The binder covers a patch of N-acetylneuraminate anomerase, from Pasteurellaceae, that is built from β-strands, neighbouring loops and a small helical segment. Nonpolar and aromatic side chains lie there among several acidic ones.

The target sequence, which may be a single domain of the protein, is: MLFGNLDRDDYAVGLPSVFARLCGKLKSLDLVNLSLGWQDLEEGIRMNVMELESSPAEGKAAEIHRKMIDIHLLIQGEEMIEYGLISPDLSLYNEYNEADDYQISEVIEDKNQLFLTPNSFAIFMPYEPHKPVNSVNGNKKLKKIVVKVPLEAVI

The binder is a nanobody (VHH) with the starting sequence: QWQLVESGGGLVQAGGSLRLSCTASGFTISDYDTGWYRQTAGNEREWVAFITTDGSAKYADSVKGRFTISRDNAKNTVYLQMNSLKPEDTAVYYCATIKMDSYIKTLYWGQGTPVTVSS

Folding the sequences together gives this model.
Amino acid sequence: MLFGNLDRDDYAVGLPSVFARLCGKLKSLDLVNLSLGWQDLEEGIRMNVMELESSPAEGKAAEIHRKMIDIHLLIQGEEMIEYGLISPDLSLYNEYNEADDYQISEVIEDKNQLFLTPNSFAIFMPYEPHKPVNSVNGNKKLKKIVVKVPLEAVI
Amino acid sequence: QWQLVESGGGLVQAGGSLRLSCTASGFTISDYDTGWYRQTAGNEREWVAFITTDGSAKYADSVKGRFTISRDNAKNTVYLQMNSLKPEDTAVYYCATIKMDSYIKTLYWGQGTPVTVSS
């Protein structure tokens, strides 16, 4: 997991080169006015631009991916993301959905929290559990992007 | 408004059978992946079995060949037939449904039904 903010001039120092490049592309966009839905960030790299309402973490599922890396970028609003770093006990998860590359659980072992402000980004590797779109100060509207990066693109 | 109500738990001897039921209200159970988790004292809930919207059944390795999940759409109910029960199957069994709203996934839980398998 990597966490930073695009508003820093040095946000890319210490990022792997592929993430530094993709975050640079994101920073160059007119994010606030970006159209909603699935679209290409570049050839082979898709992103989902969403407007959502935050809600309490209780009852929501955490998910892991096996094939794709998630880049979460908050454009507007506030968001808390719960996440885990230890190798997940897969007995806590349902059957892997190969078509959509996910499996879910209510539980994140050794749970951590991230508090995102506008232009904050969080990068989750395969098998890193994450539960996004959680309330910080009550349920609020937010705009965010999730970029899907194939694991093989990072090496 | 969404509710899941489990029934059918109880005390059974090793090698015996039980059938658990999970009846949904406030939604159509066949529109969502629904199934069972179980919890032993001091541990997190572990996945047992799910039936998908298209009717495919999926099982944890620990229960394959012994447990069968099924759905009766007319009764808005999912069943777990548990055969060849072992003391290790002793747990509180929870029904769960996965609701997907746009990007957000929510697990809806029943109240749980205790199962005790004595040796």

Numbering runs sequentially along each chain and follows no antibody scheme. Nothing here has been measured: the structures and all effects on binding are a prediction model's estimates, presumably reasonable ones. Each candidate is made from and compared with the parent sequence, the best-ranked design up to that point.

In the starting complex, the binder's third complementarity-determining region (CDR3) meets the target through Ile98, Tyr103, Ile104, Lys105 and Leu107. Lys58 in CDR2 and the framework residues Glu44, Arg45, Trp47 and Trp109 complete the binder's side of the interface.

The first candidate, F50N+Y59W+Y103S, is predicted to bind worse than the starting design. Binder Tyr103 rests against a nonpolar cluster of target Met50, Leu52, Pro132, Val133 and Val146, of which serine reaches only Met50. In CDR2, Asn50 gives up the faint contact of Phe50 with target Asn94, while Trp59 grazes target Glu95 much as tyrosine does. Binder Met100 gains a contact with target Tyr102. The missing tyrosine ring at 103 is the likeliest cause, although the three edits cannot be separated.

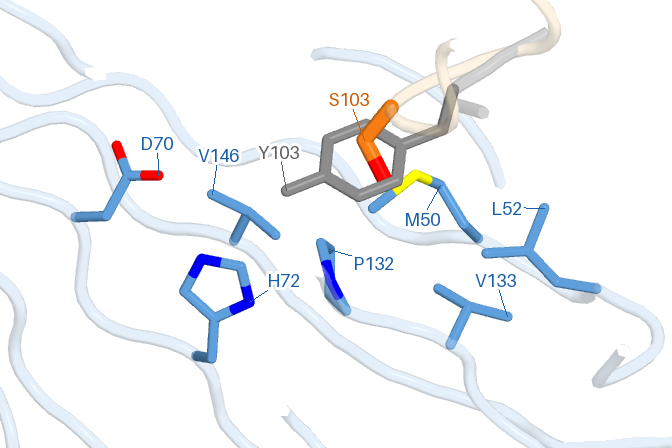
Y103S is shown with the old side chain in gray, the new one in orange and target residues, including Met50, Leu52, Pro132, Val133 and Val146, in blue. Here and below, any dashes link polar atoms that lie close in one sampled model; some don't hold up in repeat predictions, and the text doesn't count them.

K58D+Y103E+K105A also ranks worse. Glu103 forms a salt bridge with target Lys148, but it retains only Val146 of the nonpolar cluster and brings its charge close to target Glu63 and Asp70. Ala105 keeps the backbone hydrogen bond to target Ala61 while losing lysine's salt bridge with Glu63 and its contact with Tyr102. Asp58 scarcely reaches target Glu95, against which Lys58 lies. The whole binder shifts, breaking the salt bridge from its Arg45 to target Glu106 and the backbone hydrogen bond from its Trp47 to target Ser91, so the cost may be spread across the interface.

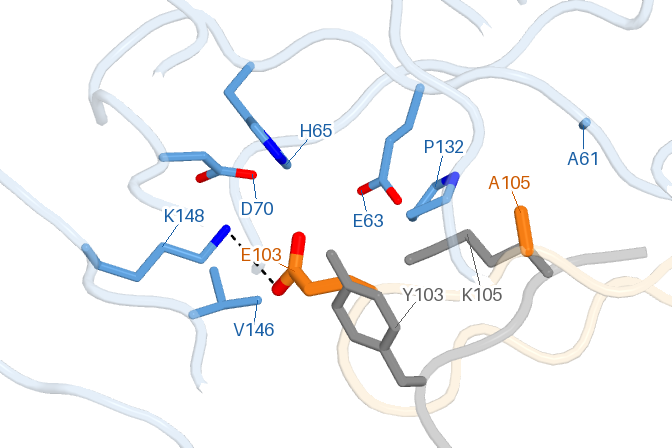
Y103E and K105A appear with target residues including Ala61, Glu63, Asp70, Val146 and Lys148.

F50W+I98L+D101E is predicted to strengthen binding greatly and becomes the parent sequence. The larger ring of Trp50 settles against target Asn94, which phenylalanine only brushes. Leu98 lies against target Ile104, as isoleucine does, and binder position 101 has no lasting contact with either acidic side chain. Binder Trp109 loses its hydrogen bond to target Glu106. Better packing at 50 or a better-fitting shape at 98 could contribute, but these modest changes do not account for the size of the gain, and no single edit can be credited.

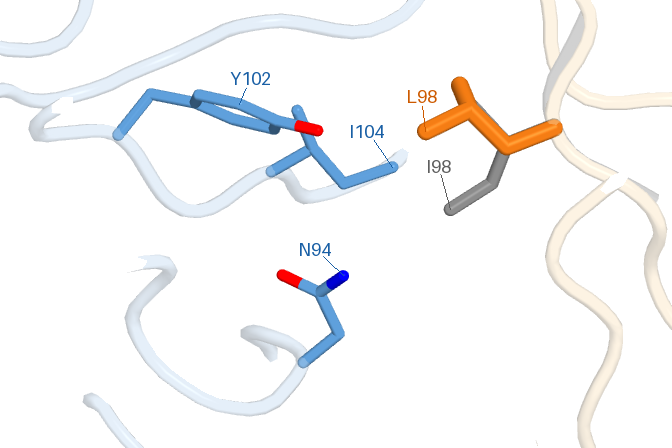
I98L is drawn with target Asn94, Tyr102 and Ile104.

Against this new parent sequence, K58D+Y103D+K105P ranks far worse. The candidate cannot be placed reliably on the target, so its contacts are unknown. The replaced residues engage target Glu95, the nonpolar cluster with nearby His72, and Glu63, respectively. Removing two positive charges and an aromatic ring while adding two carboxylates plausibly suits this partly acidic, partly nonpolar surface poorly.

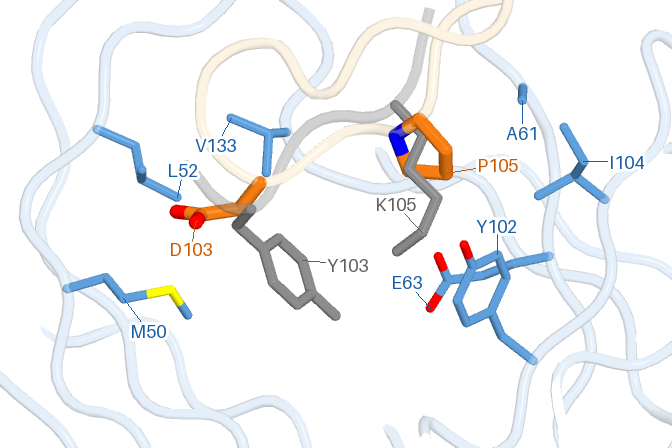
Y103D and K105P are laid onto the parent's pose beside target Met50, Leu52, Ala61, Glu63, Tyr102, Ile104 and Val133.

The single edit L98H is expected to hurt considerably. Histidine keeps leucine's contact with target Ile104 and adds one with target Tyr102, and binder Lys105 now reaches target Ile104 too. The contacts alone therefore do not explain the decline. One possibility is that a flat, polar imidazole is a poorer partner than leucine for the target's aliphatic side chain.

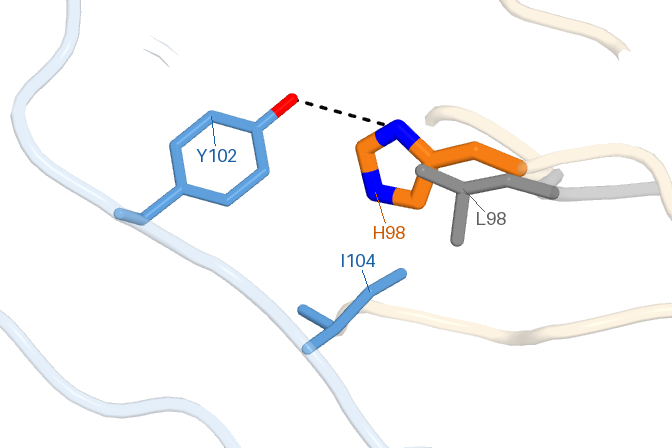
L98H is shown next to target Tyr102 and Ile104.

With K58H+L98N+S102R, predicted binding is much weaker, and no dependable arrangement of the complex emerges. In the parent sequence, Lys58 meets target Glu95, Leu98 meets target Ile104 and Ser102 skims target Leu52. A polar asparagine at 98 may share the difficulty proposed for histidine, but the reduced charge at 58 or the bulky arginine at 102 could also be responsible.

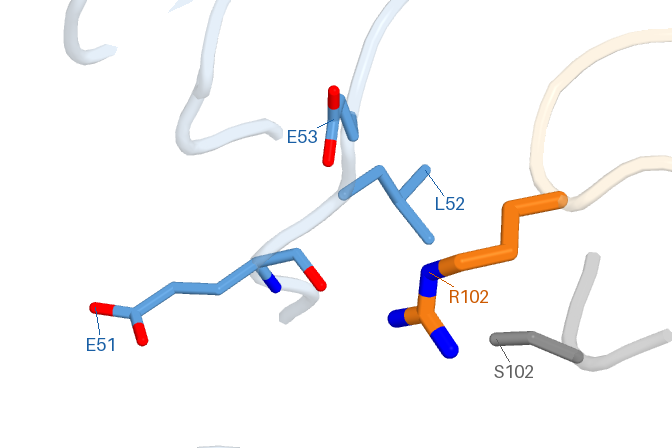
S102R is superimposed on the parent's pose near target Glu51, Leu52 and Glu53.

On its own, K58D is predicted to diminish binding. Aspartate still touches target Glu95, and binder Trp50 gains a contact with that residue, but a negative charge now sits beside the glutamate in place of a positive one. Repulsion is the natural inference, even though Lys58 forms no salt bridge there.

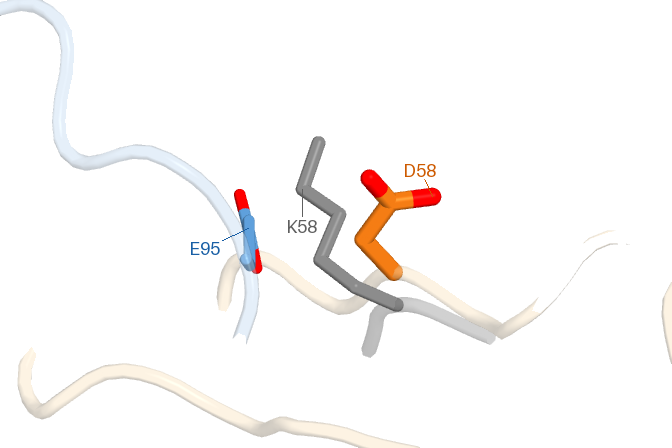
K58D is drawn beside target Glu95.

The candidate carrying K105H ranks far worse than the parent sequence. Binder Lys105 combines a backbone hydrogen bond to target Ala61, a salt bridge with Glu63 and packing against Tyr102. Histidine preserves the backbone bond, but offers Glu63 only a hydrogen bond and no longer meets Tyr102. Binder Tyr103 also loses target Leu52 and Val133, which suggests that position 105 helps to seat the neighbouring part of CDR3.

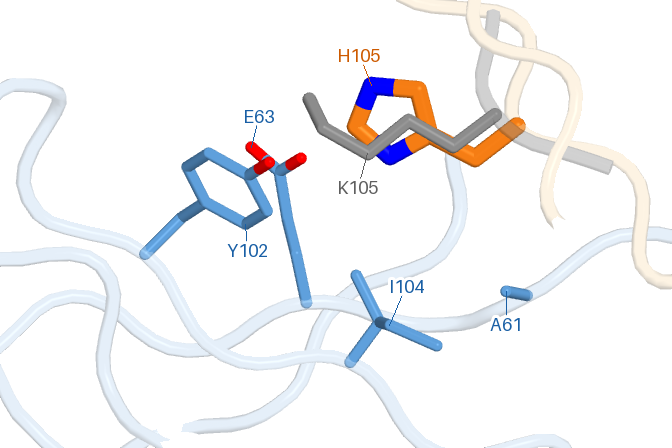
K105H appears among target Ala61, Glu63, Tyr102 and Ile104.

K105P is predicted to weaken binding sharply. The backbone hydrogen bond to target Ala61 survives, and the proline ring lies against target Ala61 and Ile104, but the salt bridge and the Tyr102 contact disappear. Binder Tyr103 parts from target Leu52, and binder Glu44 from target Leu92 and the like-charged Glu106. The new packing apparently cannot replace what lysine provides.

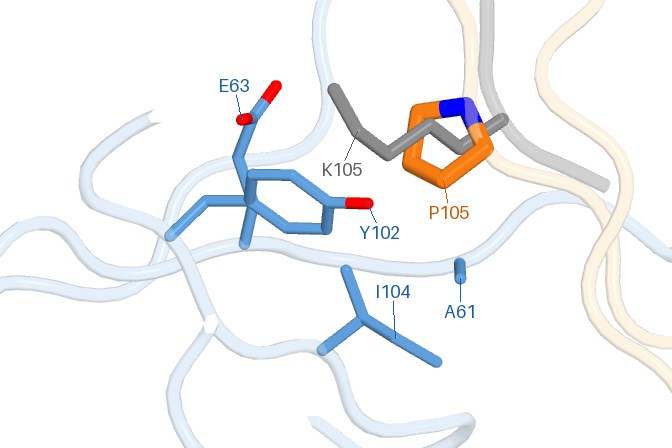
K105P is shown with target Ala61, Glu63, Tyr102 and Ile104.

K105R, which keeps the positive charge, is likewise predicted to bind far worse. Arginine reproduces lysine's interactions with target Ala61, Glu63 and Tyr102, and the only contact lost is between binder Glu44 and target Leu92. This leaves so large a drop unexplained. The broader guanidinium group may fit less well than lysine's compact amine, and charge alone seems insufficient.

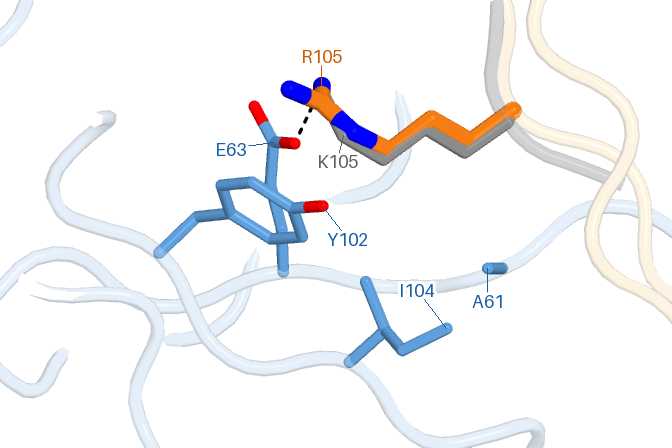
K105R is drawn alongside target Ala61, Glu63, Tyr102 and Ile104.

M100I, in CDR3, is expected to help and is carried into the parent sequence. Methionine and isoleucine both make only glancing contact with target Tyr102. Elsewhere, binder Lys105 adds packing against its salt-bridge partner Glu63, while binder Tyr103 loses touch with target His72. The benefit may be indirect, with the β-branched side chain restraining the loop, but the contacts do not establish this.

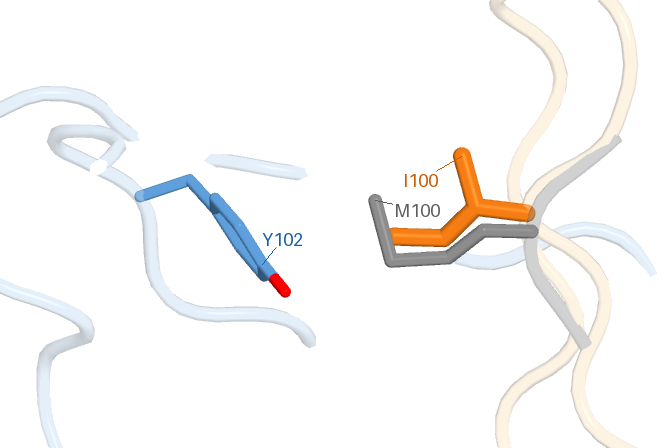
M100I is shown near target Tyr102.

In this background, K105L ranks far worse. Leucine retains the backbone bond to target Ala61 and touches Glu63, but it cannot pair with that charge and loses lysine's contacts with target Tyr102 and Ile104. Binder Tyr103 comes away from target Leu52 and Pro132. These losses appear to outweigh the changes at target Glu106, which regains its hydrogen bond with binder Trp109 and is no longer close to the like charge of binder Glu44.

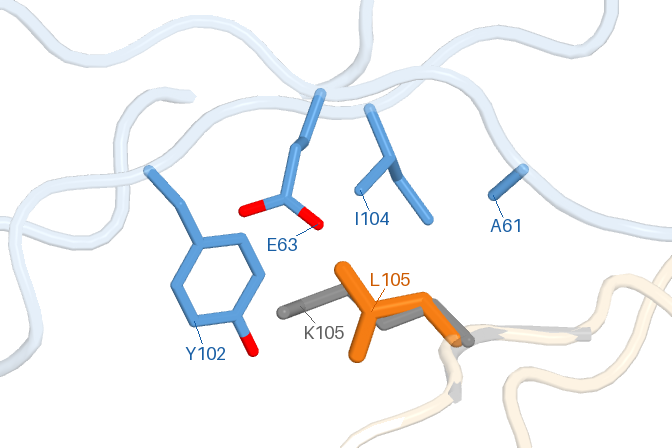
K105L appears with target Ala61, Glu63, Tyr102 and Ile104.

The combination I100L+S102L+K105R is predicted to diminish binding substantially. Leu100 loses the faint contact with target Tyr102, whereas Leu102 rests against target Leu52, which serine hardly reaches. Arg105 keeps the salt bridge but not the contact with target Ile104. Binder Tyr103 exchanges its packing against target Leu52 and Val133 for hydrogen bonds to Asp70 and His72 and packing against the latter. Since K105R alone is costly in the previous parent sequence, it is a likely contributor, and the effects of the two leucines remain unresolved.

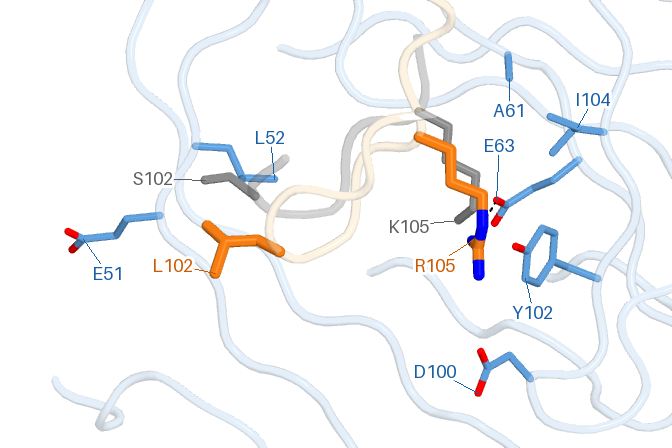
K105R and S102L are drawn with target residues including Leu52, Ala61, Glu63, Tyr102 and Ile104.

With K105A alone, the nanobody is predicted to bind much worse. Only the backbone bond to target Ala61 remains at this position, and binder Tyr103 again loses target Leu52 and Val133, although binder Ile100 gains firmer contact with target Tyr102. Because the backbone bond persists in every single edit at 105, the advantage of lysine presumably lies in its side chain.

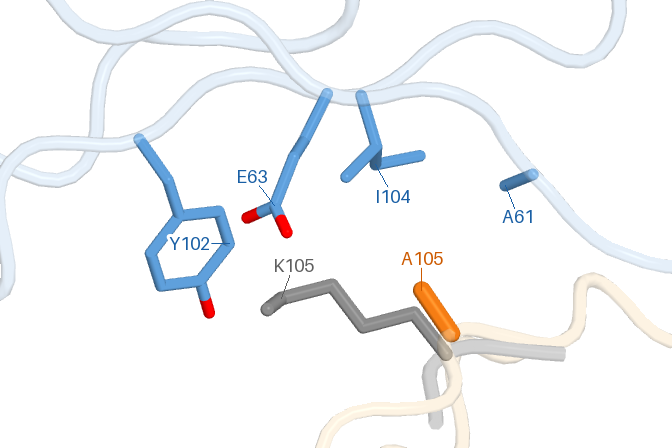
K105A is shown among target Ala61, Glu63, Tyr102 and Ile104.

W50S is predicted to boost binding and is retained. Tryptophan's packing against target Asn94 gives way to a hydrogen bond from serine to target Glu95. The gain comes even though binder Asp33 now lies near that same glutamate, and binder Arg45 and Lys105 lose some packing against their salt-bridge partners. A small hydrogen-bond donor may suit this polar target loop better than a large ring, a further reason not to credit F50W for the earlier joint improvement.

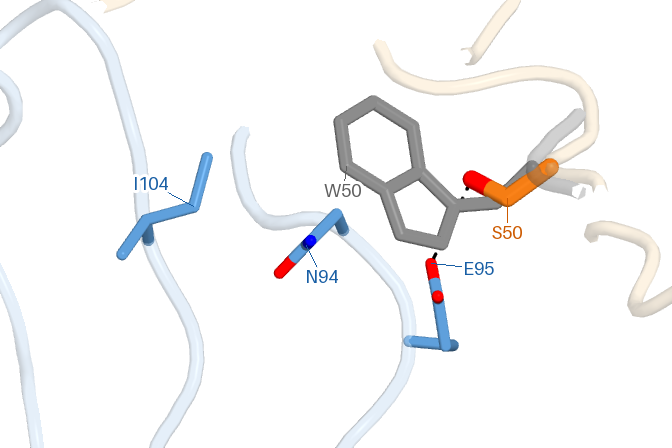
W50S is drawn with target Asn94, Glu95 and Ile104.

The best design overall differs from the start by F50S+I98L+M100I+D101E. It ranks far better than the starting design, and its interface is predicted with confidence.

Its sequence is: QWQLVESGGGLVQAGGSLRLSCTASGFTISDYDTGWYRQTAGNEREWVASITTDGSAKYADSVKGRFTISRDNAKNTVYLQMNSLKPEDTAVYYCATLKIESYIKTLYWGQGTPVTVSS

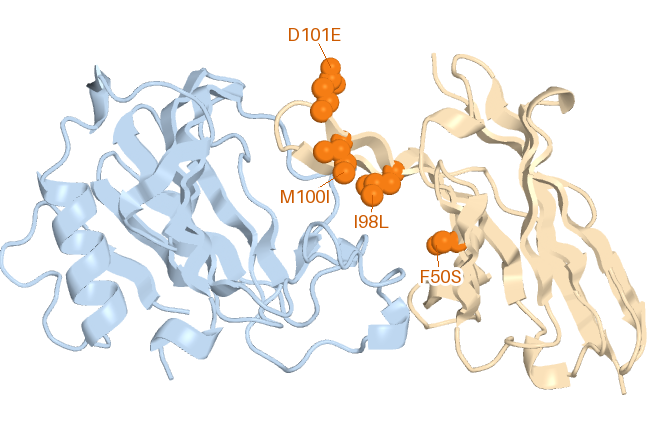
The whole final complex is shown with the target in pale blue, the binder in pale orange and the side chains that differ from the start as orange spheres.

The predictions favor a binder anchored through CDR3, with an aromatic Tyr103 on the target's Met50, Leu52, Pro132, Val133 and Val146, and with Lys105 paired with target Glu63 beside Tyr102. The evidence is strongest for lysine, since histidine, proline, arginine, leucine and alanine each rank far worse, whereas the small or acidic replacements for Tyr103 occur only alongside other edits. The predictions also favor an aliphatic leucine at binder position 98 against target Ile104, isoleucine over methionine at 100, and a small hydrogen-bond donor at 50 facing target Glu95. The role of binder Glu101 is undetermined.

Around this core, the binder's Ile104 and Leu107 contact the target loop from Gly59 to Ala61, its Trp47 contacts Ser91 and Tyr93 to Glu95, and its Glu44, Arg45 and Trp109 lie near Glu106, although no candidate tests alternatives at these positions. The changes to avoid, according to the predictions, are a polar residue at 98, an acidic one at 58 or probably 103, and replacement of Lys105, even by another positive residue.